An exposed phenylalanine, with an arginine beside it, marks one end of the binding site on adenosylcobinamide-phosphate guanylyltransferase from Paenibacillus. From there, a hydrophobic strip edged with charged residues runs between a helix and a strand.

Target sequence: MIIGVTGHVASGKTSFVLRYAASFGREGLFVVVGSSSSPEQEAFEGERGFRWKTVKADTLLPQVMDVINRESNVFRADRRVVVIDGADRYFTAVHEQLLEQGNLSDDQYEQFMTEKRLLLEYAVSSYQGKLFVVTGDPGMITPFMTKRERCYHVQLAQFNRMLAEQSHQWFRMSAGLAHELRGNKFRG

Starting minibinder, 64 residues: HKPTPEEEAALEKEGERLFSKALSLLDQPQELYRTGGDPAIIARLQREFATTIAQMAEERRKAQ

Predicted structure:
């Protein structure tokens, strides 16, 4: 089961998903993606005593998801929900990592970004459990963007499209309000 | 052949230990590589990660 949530920065995505996901299980993993001051694996309590464990990820988000998917305790896997907070920030982290390399051609950059996108898509689509994915909207492509910046925006847009297509529910957050865009298929 | 509460708690504790270890070992080689760390240490940590993954698979088999 995959549920996707998108919207702009500070739209209330994280708050909504933590409340909504808690209705689907008894405990949760809160996978925080990108640069954050949050302590690694810190546990916290949500509403009604729902326990969250924080897992930090960045460029290794697909590998973190693979470790979670290999979870050996089947009793916990049935009770558990997983929230990925900031799947869009995975693309930011990969972009920054590739820019640090210094000797990539634009074609090599595009190839690596595509490979990294496909790794995350596979990890998300192959996860065996209750998965909630928070992502961000891609910004507008502008005339002054480099070829690499444009590629980054296209890769994020392609990931969000895959996520929306595979999601059982798809929400867009606006000003703290959740708008369900996929729950009942239009035209049936 | 249902596990006792004590057996279930032991399986959960060992599962949690291996899970936390695997996550810790996942991040360390990449950070060392990025900062110019010793390749021999990086290789050792990668082998420990692989061993930990194999242990997780064994624990999964015991829980079935």
């Amino acid at each position: 089961m995959i549920i996707g949530v998108t919207g702009h920065v500070a739209s209330g995505k994280t708050s909504f998903v933590l409340r909504y996901a808690a209705s689907f299980g008894r405990e949760g993993l809160f996978v925080v993606v990108g640069s954050s001051s949050s302590p690694e694996q810190e546990a916290f309590e949500g509403e009604r005593g729902f326990r969250w464990k924080t897992v930090k990820a960045d460029t290794l988000l697909p590998q973190v998801m693979d470790v979670i998917n290999r979870e050996s305790n089947v009793f916990r896997a049935d009770r558990r929900v997983v929230v990925i907070d900031g799947a869009d920030r995975y693309f930011t982290a990969v972009h920054e990592q590739l820019l640090e390399q210094g000797n990539l051609s634009d074609d090599q950059y595009e190839q690596f970004m595509t490979e990294k996108r496909l790794l995350l898509e596979y990890a998300v689509s192959s996860y065996q459990g209750k998965l909630f994915v928070v992502t961000g909207d891609p910004g507008m492509i502008t005339p002054f963007m480099t070829k690499r910046e444009r590629c980054y925006h296209v890769q994020l847009a392609q990931f969000n499209r895959m996520l929306a297509e595979q999601s059982h529910q798809w929400f867009r957050m606006s000003a703290g309000l959740a708008h369900e865009l996929r729950g009942n298929k239009f035209r049936g | 052949h249902k596990p006792t509460p004590e057996e279930e708690a032991a399986l959960e504790k060992e599962g949690e230990r291996l899970f936390s270890k695997a996550l810790s070992l996942l991040d360390q080689p990449q950070e060392l590589y990025r900062t110019g760390g010793d390749p021999a240490i990086i290789a050792r940590l990668q082998r420990e990660f692989a061993t930990t993954i194999a242990q997780m698979a064994e624990e999964r088999r015991k829980a079935q």

The binder's first helix lays Phe19, Ala22, Leu23 and Leu26 along this strip, around target Val64 and Val67. Its second helix adds Phe49, Ile53 and Met56. All structures and binding changes described here are computed predictions, not measurements.

## Round 1: Position 20

p.Ser20Trp on the target: a predicted improvement. Binder Ser20 has no stable contact, whereas tryptophan reaches the strand and rests against target Lys53 and Val55. Its broad ring probably covers nonpolar surface that serine leaves open. The mutation is kept.

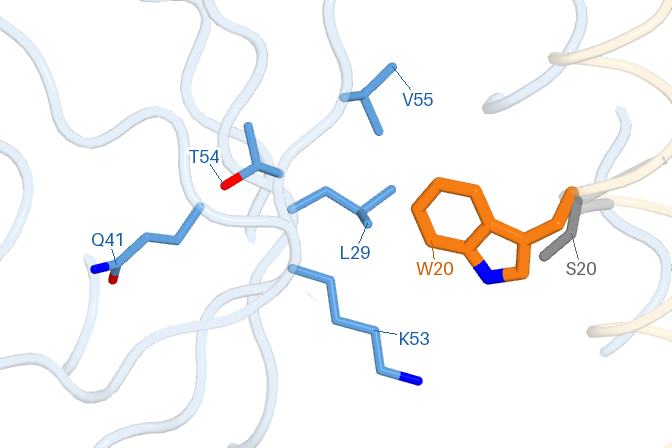
Binder p.Ser20Trp, with the old side chain gray, the new one orange, and target residues including Leu29, Lys53 and Val55 blue. These views use one predicted model apiece and draw its polar contacts as dashes; the text goes by what most predictions agree on, which may be fewer bonds.

## Round 2: Positions 23 and 60

Together, p.Leu23Glu and p.Arg60Glu greatly weaken predicted binding, and the binder can no longer be placed reliably. Binder Leu23 had nestled among target Val55, Val64 and Val67, while binder Arg60 had no consistent partner. Burying a carboxylate among valines is the likelier cause, although the pairing leaves this unproven. Both are discarded.

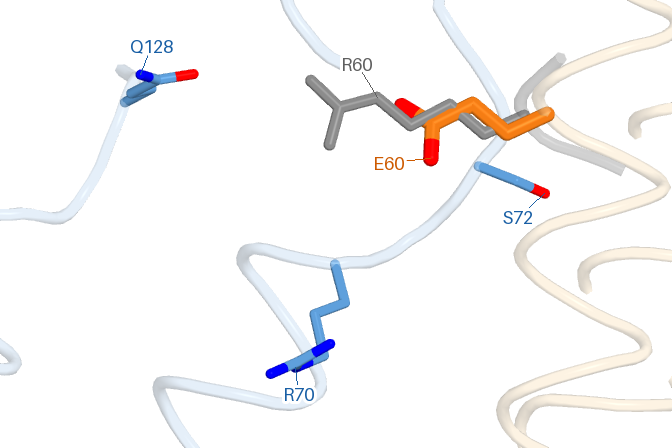
Binder p.Arg60Glu, overlaid on the earlier design's pose, near target Arg70, Ser72 and Gln128.

## Round 3: Positions 3 and 59

Grafting p.Pro3Met and p.Glu59Thr onto the best design so far leaves its modelled grip about the same. Neither the loop position 3 nor position 59 in the second helix engages the target, before or after. Neither mutation is retained.

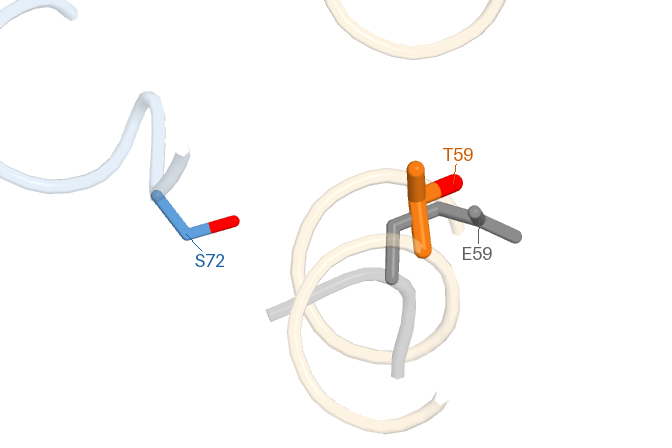
Binder p.Glu59Thr near target Ser72.

## Round 4: Position 56

p.Met56Gln on the target: a large predicted impairment. Binder Met56 lies against target Arg70 and Glu71, but the glutamine variant has no dependable bound arrangement. Charged side chains have nonpolar stems, which may suit a thioether much better than a polar amide. Methionine stays.

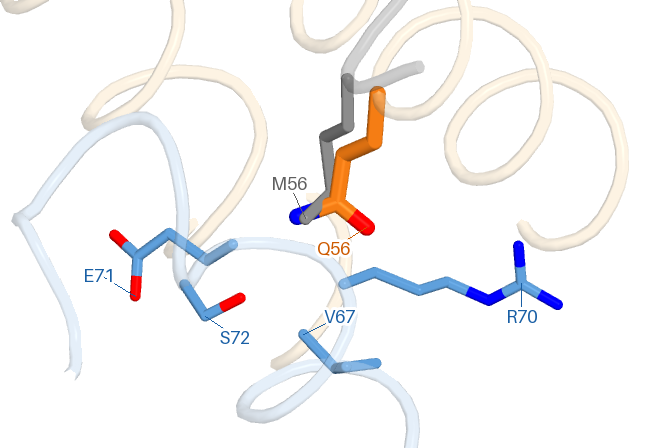
Binder p.Met56Gln beside target Val67, Arg70 and Glu71.

## Round 5: Position 16

p.Glu16Tyr is predicted to weaken binding. Binder Glu16 forms salt bridges with target Lys53 and Arg76. Tyrosine leans on that arginine and hydrogen-bonds to it, but loses the lysine. A rigid aromatic ring may fit this polar edge less well than a flexible, charged side chain. Glutamate stays.

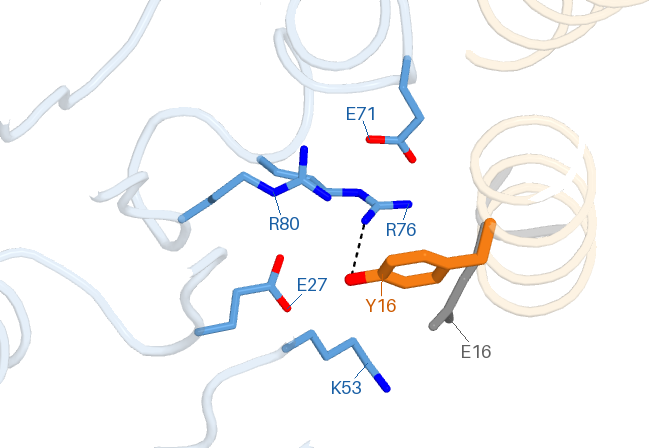
Binder p.Glu16Tyr near target Lys53 and Arg76.

## Round 6: Position 19

Grafting p.Phe19Met onto the best design so far improves its computed grip. Phenylalanine contacts target Val67, Ile68 and Glu71; methionine exchanges the valine for target Leu29, which binder Trp20 now also reaches. A flexible hydrophobic chain perhaps settles more easily beside the tryptophan. The mutation is kept, although binder Glu12 loses a salt bridge to target Arg76.

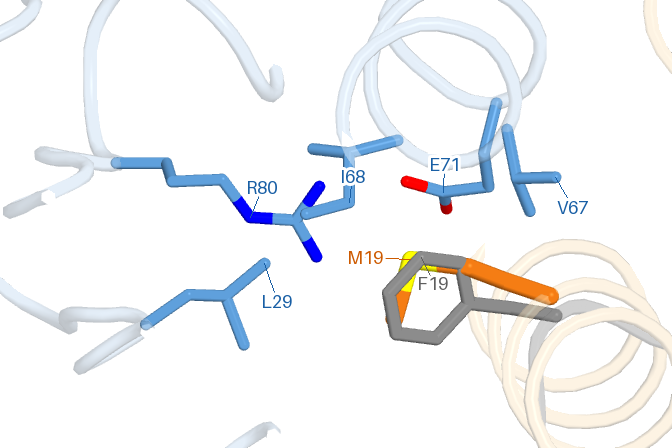
Binder p.Phe19Met among target Leu29, Val67, Ile68 and Glu71.

## Round 7: Position 19 again

p.Met19Ser on the target: a large predicted impairment. Serine hydrogen-bonds to target Glu71 but gives up target Leu29 and Ile68, and binder Trp20 also loses that leucine. The polar bond apparently cannot repay the missing hydrophobic bulk. Methionine stays.

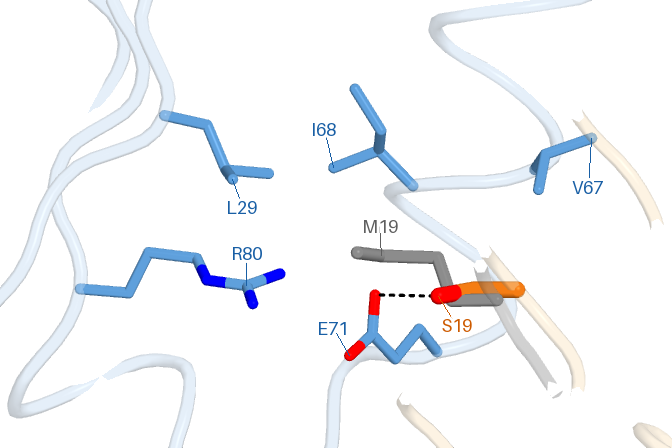
Binder p.Met19Ser with target Leu29, Ile68 and Glu71.

## Round 8: Positions 23 and 30

Combining p.Leu23Met with p.Gln30Ser weakens modelled binding. Methionine keeps leucine's valine partners and adds target Ile68, while serine loses glutamine's glancing contacts with target Thr59, Leu60 and Gln97. Either a poorer fit at 23 or a shorter reach at 30 could be responsible. Both are dropped.

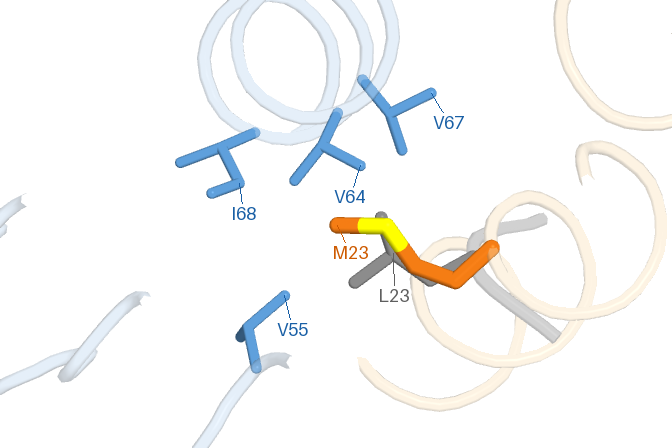
Binder p.Leu23Met among target Val55, Val64, Val67 and Ile68.

## Round 9: Position 15

Adding p.Gly15Glu to the best design so far loosens its predicted grip. Glycine grazes target Glu71; glutamate instead hydrogen-bonds to target Asn73, and binder Glu12 regains its bridge to target Arg76. These gains do not explain the decline, though an acid near target Glu71 may be unfavorable. Glycine stays.

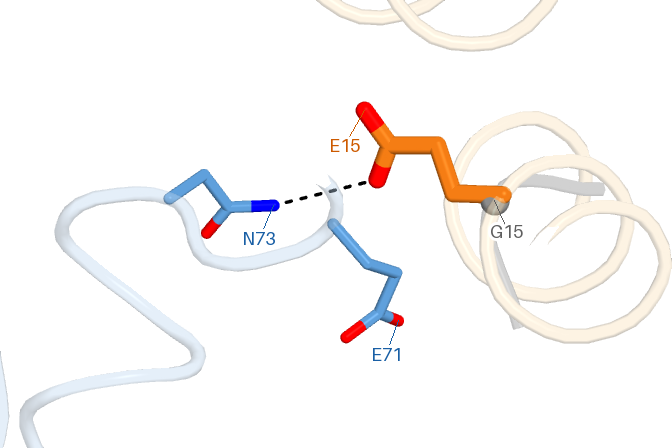
Binder p.Gly15Glu near target Glu71 and Asn73.

## Round 10: Position 49

p.Phe49Val on the target: a predicted impairment. Phenylalanine reaches target Val67 and valine does not. Gains elsewhere, including binder Leu11 against target Phe75, fail to compensate. Valine is small and branches close to the backbone, so it may support the second helix poorly. Phenylalanine stays.

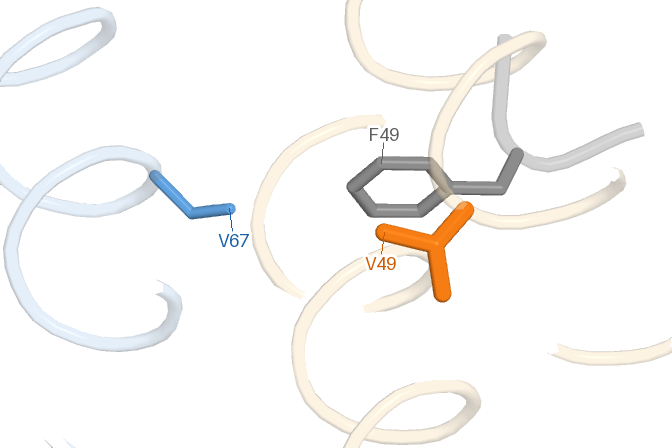
Binder p.Phe49Val opposite target Val67.

## Round 11: Positions 8 and 16

Together, p.Glu8Asp and p.Glu16Arg leave predicted binding essentially unchanged. Binder Asp8 brushes target Phe75, where Glu8 had no lasting contact. Binder Arg16 faces like charges at target Lys53 and Arg76 but finds a salt bridge with target Glu27, and binder Arg60 hydrogen-bonds to target Gln128. Gains and losses may cancel. Neither mutation is kept.

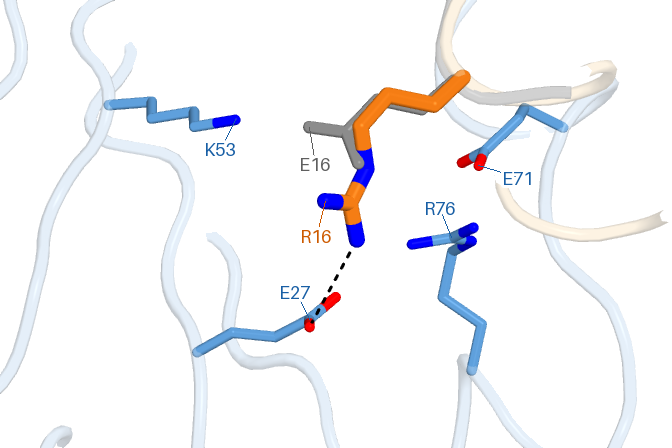
Binder p.Glu16Arg among target Glu27, Lys53 and Arg76.

## Round 12: Position 59

Grafting p.Glu59Val onto the best design so far is expected to improve its grip. Unlike glutamate, valine lightly touches target Phe75. Binder Leu11 also meets that ring, while binder Glu12 bridges to target Arg76 and binder Glu16 lies against it. A nonpolar neighbor may help this end of the binder settle around the phenylalanine. The mutation is kept.

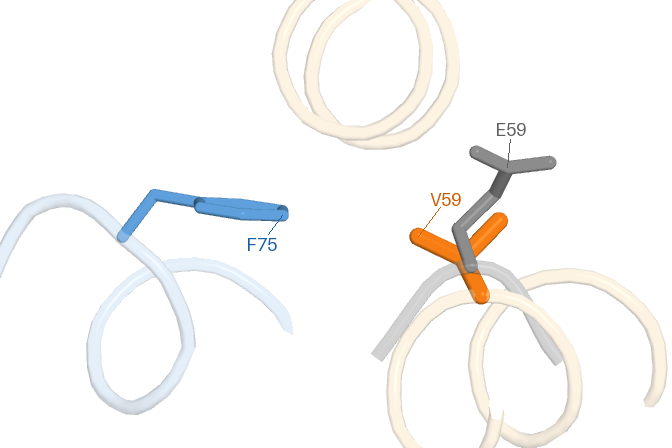
Binder p.Glu59Val beside target Phe75.

## Round 13: Positions 29 and 60

p.Pro29Leu with p.Arg60Ala on the target: a predicted improvement. Binder Leu29 skims target Leu60, which proline did not reach, and binder Ala60 retains only a trace of arginine's contact with target Val74. Binder Gln30 now meets target Ala57 and Asp58, hydrogen-bonding to the latter's backbone. Some packing lapses, including binder Met19 against target Leu29. Removing proline may regularize the first helix, but neither mutation can be credited alone. Both are carried forward.

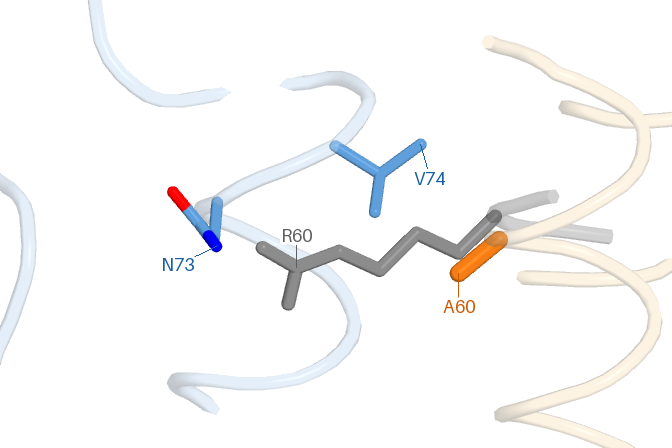
Binder p.Arg60Ala near target Asn73 and Val74.

## Round 14: Positions 12 and 49

Pairing p.Glu12Gln with p.Phe49Leu leaves computed binding about the same. Glutamine stays against target Phe75 but forfeits salt bridges to target Arg76 and Arg79. Leucine loses target Val67, while binder Leu26 picks up that residue and target Leu60, possibly compensating. Direct contact from position 49 therefore seems dispensable here. Neither mutation is adopted.

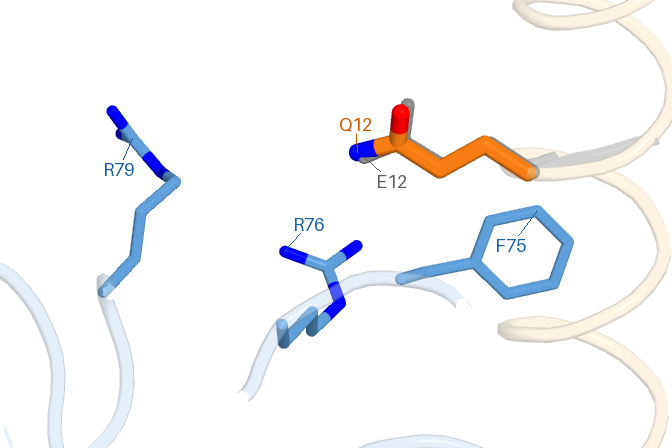
Binder p.Glu12Gln with target Phe75, Arg76 and Arg79.

## Round 15: Position 22

Introducing p.Ala22Gly into the best design so far leaves its predicted grip about level. Without alanine's methyl group, contact with target Val67 becomes faint, but binder Met19 gains target Leu29, Val67 and Ile68, perhaps making up the difference. Alanine stays.

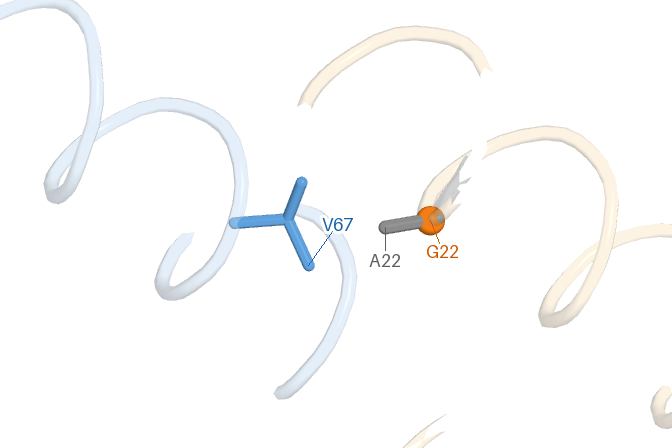
Binder p.Ala22Gly beside target Val67.

## The resulting design

The best design overall comes from round 13. It carries p.Phe19Met, p.Ser20Trp, p.Pro29Leu, p.Glu59Val and p.Arg60Ala, and is predicted to bind far better than the start, with a confidently modelled interface.

Final sequence: HKPTPEEEAALEKEGERLMWKALSLLDQLQELYRTGGDPAIIARLQREFATTIAQMAEVARKAQ

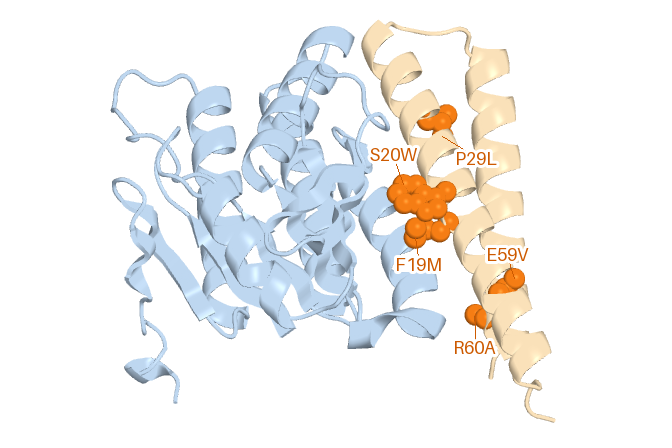
The final complex, with the target pale blue, the binder pale orange, and side chains that differ from the start as orange spheres.

The predictions favor a hydrophobic binder face over target Val55, Val64, Val67 and Ile68. On the first helix, that means a flexible nonpolar chain at 19, a large aromatic at 20 and leucine at 23, flanked by Leu26 and a small residue at 22. On the second, methionine is preferred to glutamine at 56, and phenylalanine to valine at 49.

At the ends, the favored design places Leu11 and Val59 against target Phe75 and Gln30 along the target's Asp58 loop, with Leu29 and Ala60 supported as a pair. Binder Glu12 and Glu16 complement the target's basic edge, although each can be replaced alongside another mutation at little predicted cost. The predictions disfavor polar replacements in the hydrophobic face, tyrosine at 16, and glutamate in place of Gly15.